The starting design was a nanobody modelled against a bacterial DUF5615 domain-containing protein. Its CDR1 and CDR2 lay across the target's helices, while CDR3 reached over to pair with a strand.

Target sequence: MKLLLEMNLSPEWGPVLATVGWQAIHWSTVGKATAADTEIMAWAKASGYIVFTNDLDFGALLHATGAHAPSVIQIRGEDIRTASAGMVVISALQAALQDLAAGALVTIDPRKMRISMLPLRPTSL

Starting nanobody: QVQLVESGGGLVQPGGSLRLSCAASGFTFSSQEMTWVRQAPGKGPEWIATIYINGYGLYDDSTKGRFTISRDNAKNTLYLQMTSLKPEDTALYYCAKFMVRRGPGTVELKLYRGPGTQVTVSS

Structure prediction before any mutation:
């Protein structure tokens, strides 16, 4: 699995995600810090990355567009440091591995995870 | 049945060392992230360290450099080597793991911990 860490997440998530064999890159190595969420999402879809974020706007974009990809992982909560959230996030991602591979919005808050398969809107509107 | 049983606590002088052990059973130990948590009287739980399946350890800043988390997968045992102990380290120490419960469209992560082992650092 390939993860894209958006600008609001620490690059320190990379080593934690690597413990389960997940590759992570930070958006700062890809594009401008000021890039629109739609640009980040388009790049992730085209490049085969799952977006990892603490921003609700990415889930809102999936809902608004009815997109089938990219998969998005939203971590929610006031304390998203790797030291405090790492074990929860890793446990949640391992439990949702198949769903993320198939296309899903996964929301982690803090010890409860919701999995919504993409698209978030029915394809026959 | 998941079981976690801590041992190795006791009374120790400041600057001393202890090695805590956690005997695990009822799950595939080698495939699980494991953690140490402590709780002092009148305080909330405090995360200490987590060890991942590849042996990578992640530590809270307050104990980094003094505490070492390790595991022996052949013995289903988690360890915490504590050195340079301070009175502030006095607490009940627990080993823990997440229990995962998958429902329709949801996953619930519940921290399961053992009964704990008491560490008291005093003159």
């Amino acid at each position: 699995m390939k993860l894209l860490l958006e600008m609001n997440l620490s690059p320190e998530w990379g080593p934690v995600l690597a413990t389960v064999g997940w590759q992570a890159i930070h958006w700062s190595t890809v594009g401008k810090a000021t890039a629109a969420d739609t640009e980040i999402m388009a790049w992730a879809k085209a490049s085969g990355y799952i977006v990892f974020t603490n921003d609700l706007d990415f889930g809102a974009l999936l809902h608004a567009t009815g997109a089938h990809a990219p998969s998005v992982i939203q971590i929610r909560g006031e304390d998203i440091r790797t030291a405090s959230a790492g074990m929860v996030v890793i446990s949640a991602l391992q439990a949702a591995l198949q769903d993320l591979a198939a296309g899903a919005l996964v929301t982690i808050d803090p010890r409860k995870m919701r999995i919504s398969m993409l698209p978030l809107r029915p394809t026959s509107l | 049945q998941v079981q976690l049983v801590e041992s190795g606590g006791g009374l120790v002088q400041p600057g001393g060392s202890l090695r805590l052990s956690c005997a695990a059973s009822g799950f595939t130990f080698s495939s699980q992230e494991m953690t140490w948590v402590r709780q002092a009287p009148g305080k909330g739980p405090e995360w200490i360290a987590t060890i991942y399946i590849n042996g990578y350890g992640l530590y809270d800043d307050s104990t980094k450099g003094r505490f070492t988390i390790s595991r022996d997968n052949a013995k289903n045992t988690l360890y915490l080597q504590m050195t340079s102990l301070k009175p502030e380290d006095t607490a009940l120490y627990y080993c823990a793991k997440f229990m995962v419960r998958r429902g329709p469209g949801t996953v619930e992560l519940k921290l399961y911990r053992g009964p704990g082992t008491q560490v008291t650092v005093s003159s």

Numbering runs sequentially along each chain, with no antibody scheme. Binder Y52, N54 and Y56 gathered around target T19, and binder T35, T50 and F98 around target M87. Binder G105, V107 and L109 made backbone hydrogen bonds to target I115, M113 and R111, respectively, and binder R102 formed a salt bridge with target D99. All structures and binding changes here are computed predictions, not experimental observations.

The first variant was Y to L at position 52, in CDR2. Per the model, this mutation probably did not alter affinity. The tyrosine had rested on target V16 and T19, while leucine touched T19 and I90. Binder L58 picked up target V16 and binder N54 bonded to the target T19 backbone, which may have compensated. The start remained the running best.

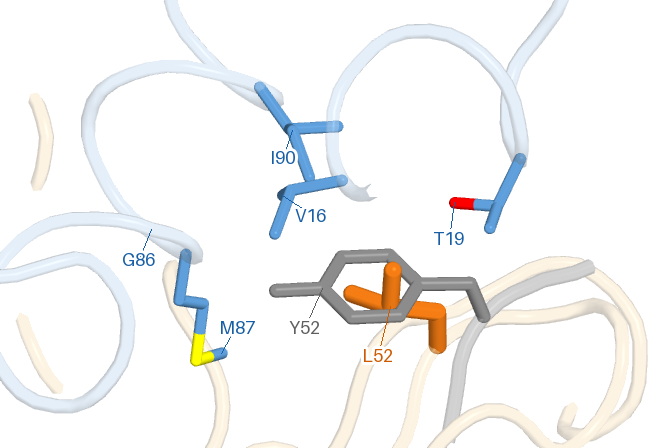
Y to L at position 52 near target V16, T19 and I90, with the old side chain gray, the new one orange and target residues blue. Dashes in these pictures mark polar contacts in a single prediction; the text follows the consensus of the predictions, so the two can differ.

Next came V to L at position 100, in CDR3. Judged against the running best, this variant's predicted hold was looser. Valine had only grazed target A95, and the leucine variant could not be placed reliably. There may be little room for a longer side chain, but that is a guess.

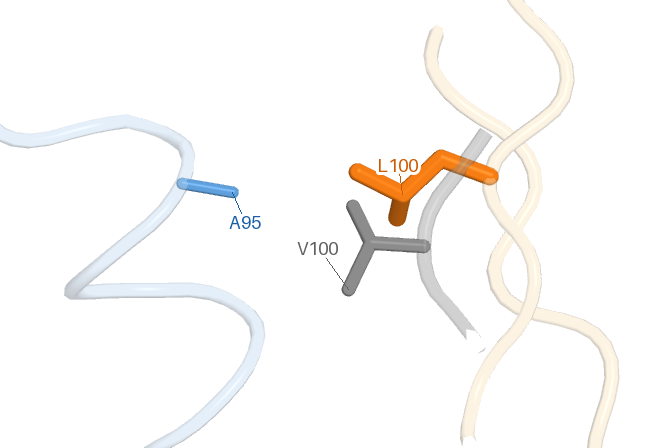
V to L at position 100, beside target A95.

For Y to M at position 52, the model expected binding to hold. Methionine lay against target V20 instead of V16 and T19, and the nanobody shifted. Binder V37 and W47 reached target M87 as binder T50 left it. The gains and losses apparently balanced, and tyrosine was retained.

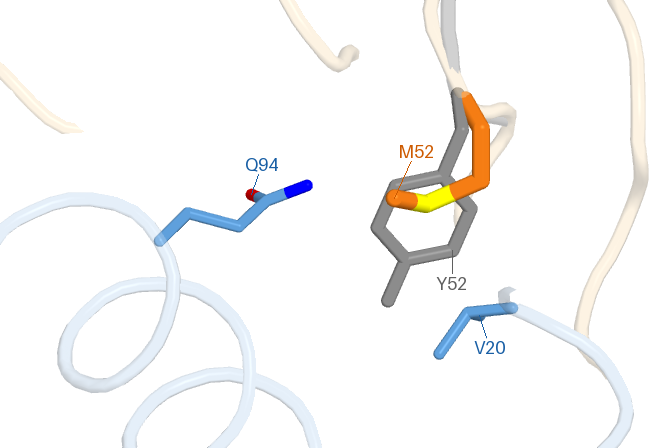
Y to M at position 52 with target V20 and Q94, the old binder superimposed on the new pose.

Introducing K to T at position 110, in CDR3, raised predicted affinity and gave a new running best. Neither side chain touched the target consistently, so the effect was probably indirect. Binder E108 gained a salt bridge with target K112, and binder Y52 a hydrogen bond to the backbone of target M87. Removing a nearby positive charge may have freed the glutamate to pair across the interface.

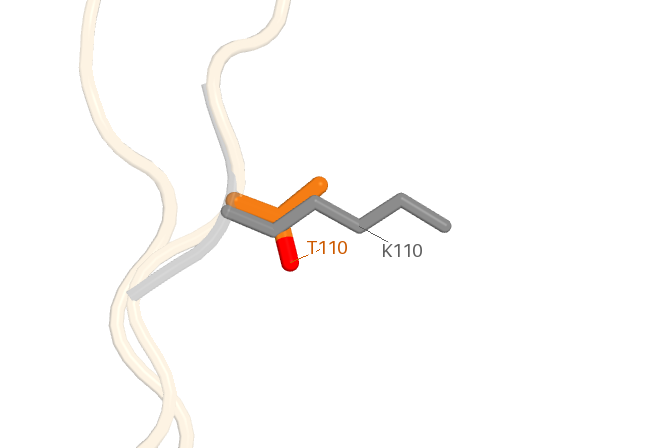
K to T at position 110, with no target residue near enough to be drawn.

On that background, L to F at position 111 probably lowered affinity, per the model. This CDR3 leucine had just brushed target R111. The aromatic ring may have been hard to accommodate, but the variant gave no dependable pose in which to check.

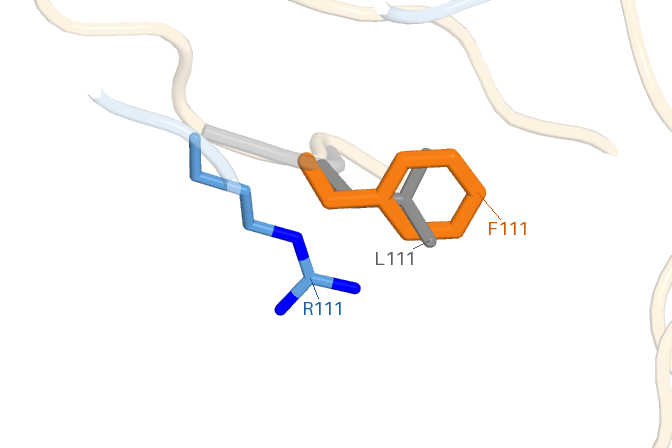
L to F at position 111, next to target R111.

With T to M at position 106, also in CDR3, the computed hold was neither firmer nor looser than the running best's. Threonine had skimmed target M113, whereas methionine leaned on target R114. Binder Y52 meanwhile lost touch with target G86, perhaps cancelling any benefit. The variant was set aside.

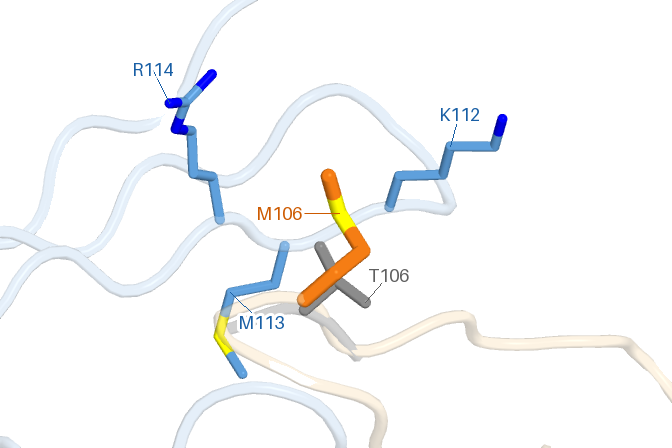
T to M at position 106, alongside target K112, M113 and R114.

For Y to S at position 52, the model expected binding to fall sharply. By now the tyrosine covered target V16, T19, G86 and I90 and bonded to the M87 backbone. Serine yielded no trustworthy pose. Since leucine and methionine had been tolerated in the starting design, the likely requirement is hydrophobic bulk between the target's helices, which serine cannot supply.

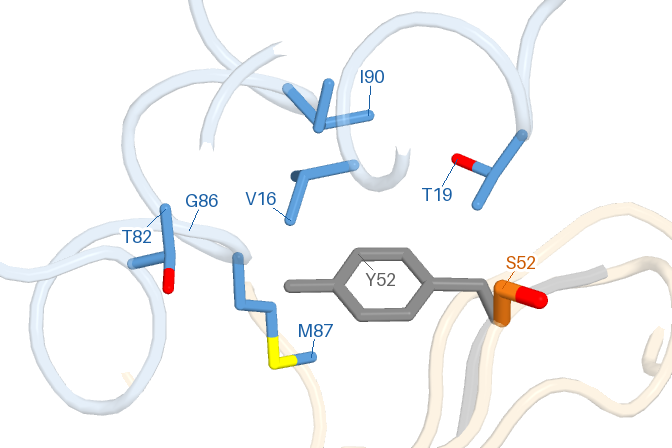
Y to S at position 52, overlaid on the earlier design's pose, among target V16, T19, G86, M87 and I90.

Introducing E to V at position 33, L to E at position 58 and T to M at position 106 together raised modelled affinity, and all three were carried forward. In CDR1, V33 kept the glutamate's contacts with target M87 and I90, a nonpolar surface that should suit valine better. In CDR2, E58 lay against target T82 as leucine had, and added a hydrogen bond to it. Binder M106 settled on target K112, replacing threonine's light contact with M113.

Elsewhere, the backbone of binder S31 bonded to target Q94 and binder I53 reached target T19 and V20, although binder Y52 lost its hydrogen bond. The methionine had been neutral alone, but no single mutation can be credited.

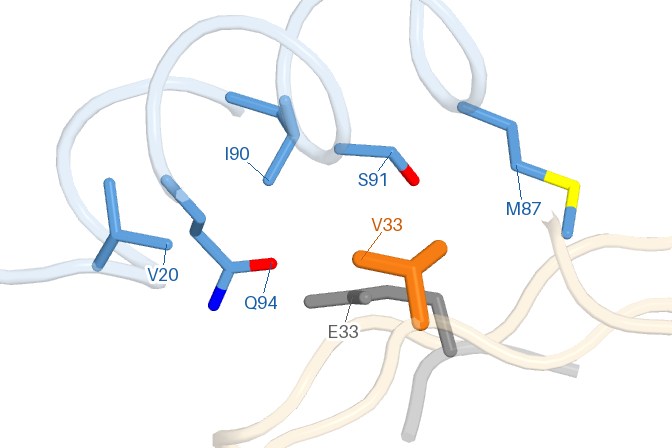
E to V at position 33, with target M87, I90 and Q94.

Per the model, T to L at position 35, in CDR1, probably weakened binding. Both side chains sat against target M87. New contacts appeared elsewhere, but binder F98 came off target S91 and binder L109 off target K112, suggesting that the extra bulk disturbed the seating of CDR3.

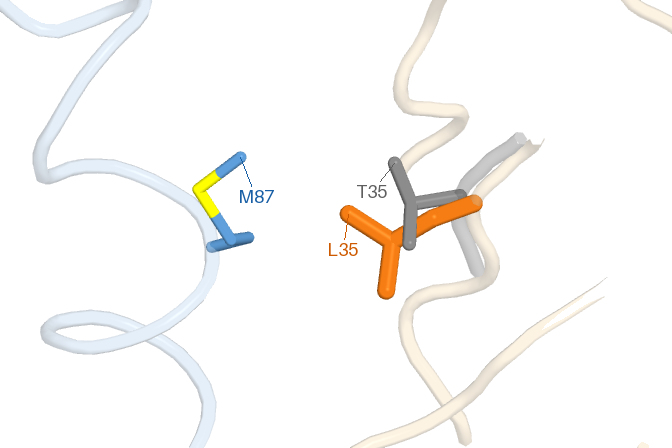
T to L at position 35, beside target M87.

The variant with T to S at position 50, in CDR2, had a looser predicted hold than the running best. Either residue made only glancing contact with target M87, and binder V107 even gained contact with target I115. The contacts do not explain this result.

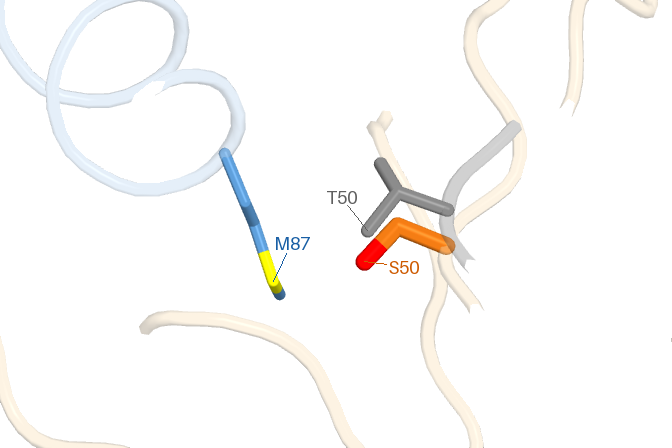
T to S at position 50, near target M87.

For Y to L at position 56, E to S at position 58 and G to N at position 105 combined, the model expected binding to fall. Leucine preserved the contact with target T19. Serine gave up the hydrogen bond to target T82 and merely grazed A83. Asparagine only brushed target R114 and I115, without glycine's backbone bond to the latter. Those lost bonds are plausible causes, though this variant could not separate them.

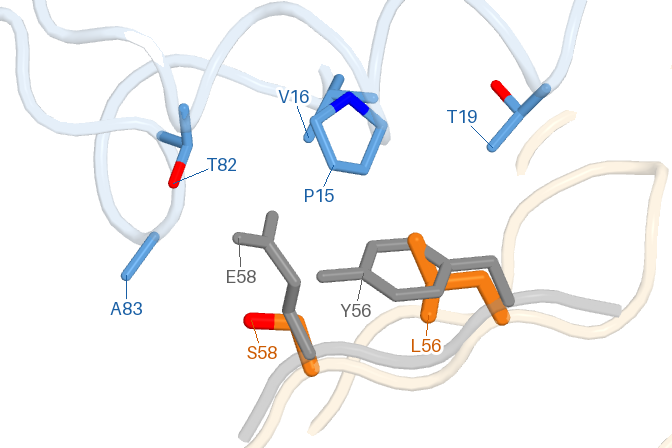
Y to L at position 56 and E to S at position 58, with target P15, T19, T82 and A83.

Introducing F to R at position 98, in CDR3, raised predicted affinity, and this became the running best. Arginine kept the ring's contacts with target M87, V88 and S91 and added a hydrogen bond to the backbone of target P110. Its aliphatic stem presumably stood in for the ring while its tip reached a carbonyl. Binder L109 traded target S91 for V88 and M113, and binder G105 lost its backbone bond to target I115.

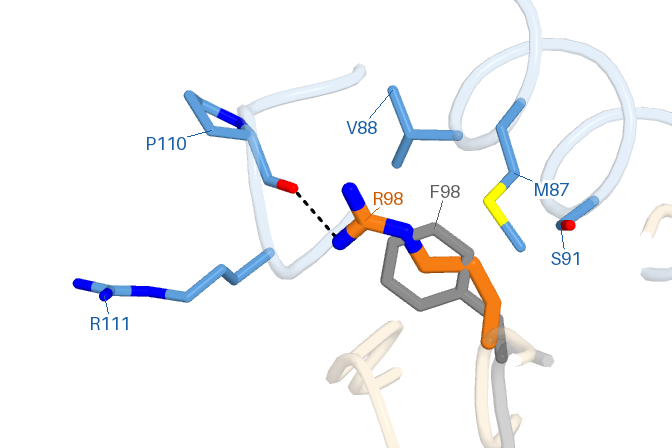
F to R at position 98, among target M87, V88, S91 and P110.

Per the model, E to Y at position 58 probably lowered affinity by a large margin. Tyrosine lay on target V16, abandoning the glutamate's packing and hydrogen bond at target T82. Binder S31, I53 and Y56 also lost contacts, so the ring seems to have unsettled both CDR1 and CDR2.

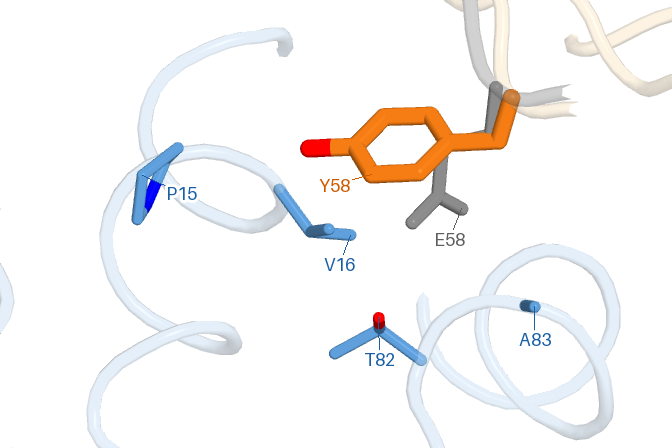
E to Y at position 58, with target P15, V16, T82 and A83.

Judged against the running best, the modelled hold with V to I at position 107 was looser. Isoleucine kept this CDR3 position's packing and backbone bond with target M113 and also reached A95 and I115. Binder G105 regained its backbone bond too. These gains leave the drop unexplained, a reminder that more contact need not mean a better fit.

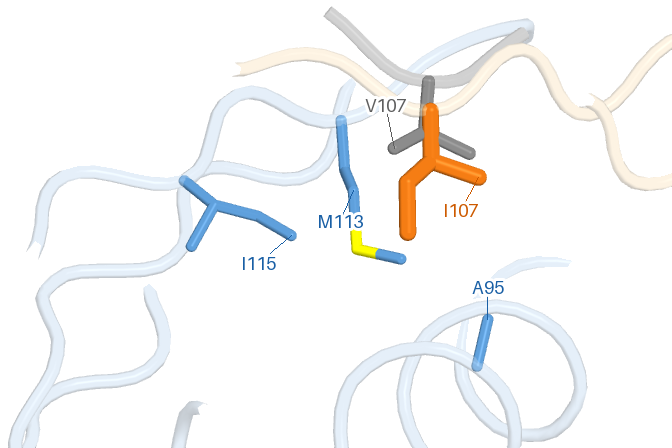
V to I at position 107, near target A95, M113 and I115.

For V to E at position 100, the model expected binding to fall. Glutamate skimmed target S91 as well as A95, while binder L109 lost target K112 and M113. An unpaired charge could be costly here. Because leucine had also fared worse, valine's compact shape may matter for supporting the loop.

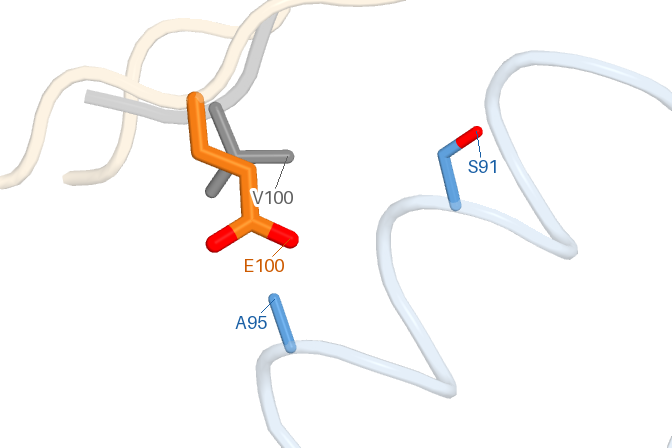
V to E at position 100, beside target S91 and A95.

Introducing Y to L at position 56 alone kept predicted affinity about level, so tyrosine stayed. Leucine retained target P15 and T19 and added V16, suggesting that the ring is dispensable. This points toward positions 58 and 105 for the earlier combination's decline, although the background had since changed.

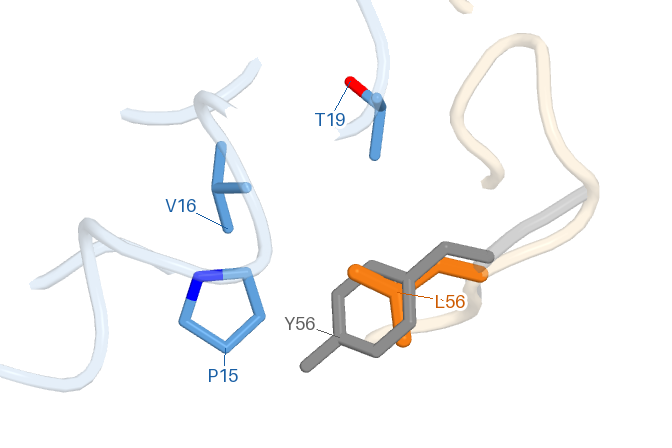
Y to L at position 56, with target P15, V16 and T19.

The best design overall carried E to V at position 33, L to E at position 58, F to R at position 98, T to M at position 106 and K to T at position 110. It was predicted to bind far better than the start, with a confidently modelled interface.

Final nanobody: QVQLVESGGGLVQPGGSLRLSCAASGFTFSSQVMTWVRQAPGKGPEWIATIYINGYGEYDDSTKGRFTISRDNAKNTLYLQMTSLKPEDTALYYCAKRMVRRGPGMVELTLYRGPGTQVTVSS

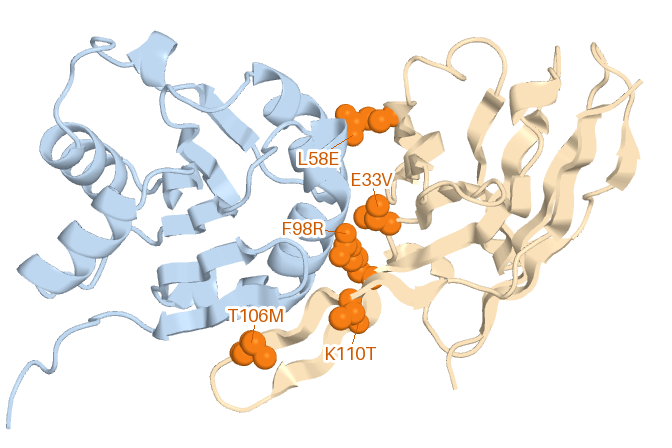
The final complex, with the target pale blue, the binder pale orange and side chains that differ from the start as orange spheres.

On this target's helices, the predictions favor nonpolar coverage: a bulky residue at binder position 52, tyrosine or leucine at 56, and I53 against target T19 and V20. Binder V33 fits that pattern, though it was never tested alone. They also favor well-placed polar groups, with binder E58 bonding to target T82, binder R98 to the target P110 backbone, and binder R102, which was never varied, pairing with target D99.

Along the strand, the favored design pairs the backbones of binder V107 and L109 with target M113 and R111, and has threonine instead of lysine at binder position 110. Within the binder, the predictions argue against serine at 50 or 52, tyrosine at 58, glutamate at 100, and the larger side chains tried at 35, 100, 107 and 111.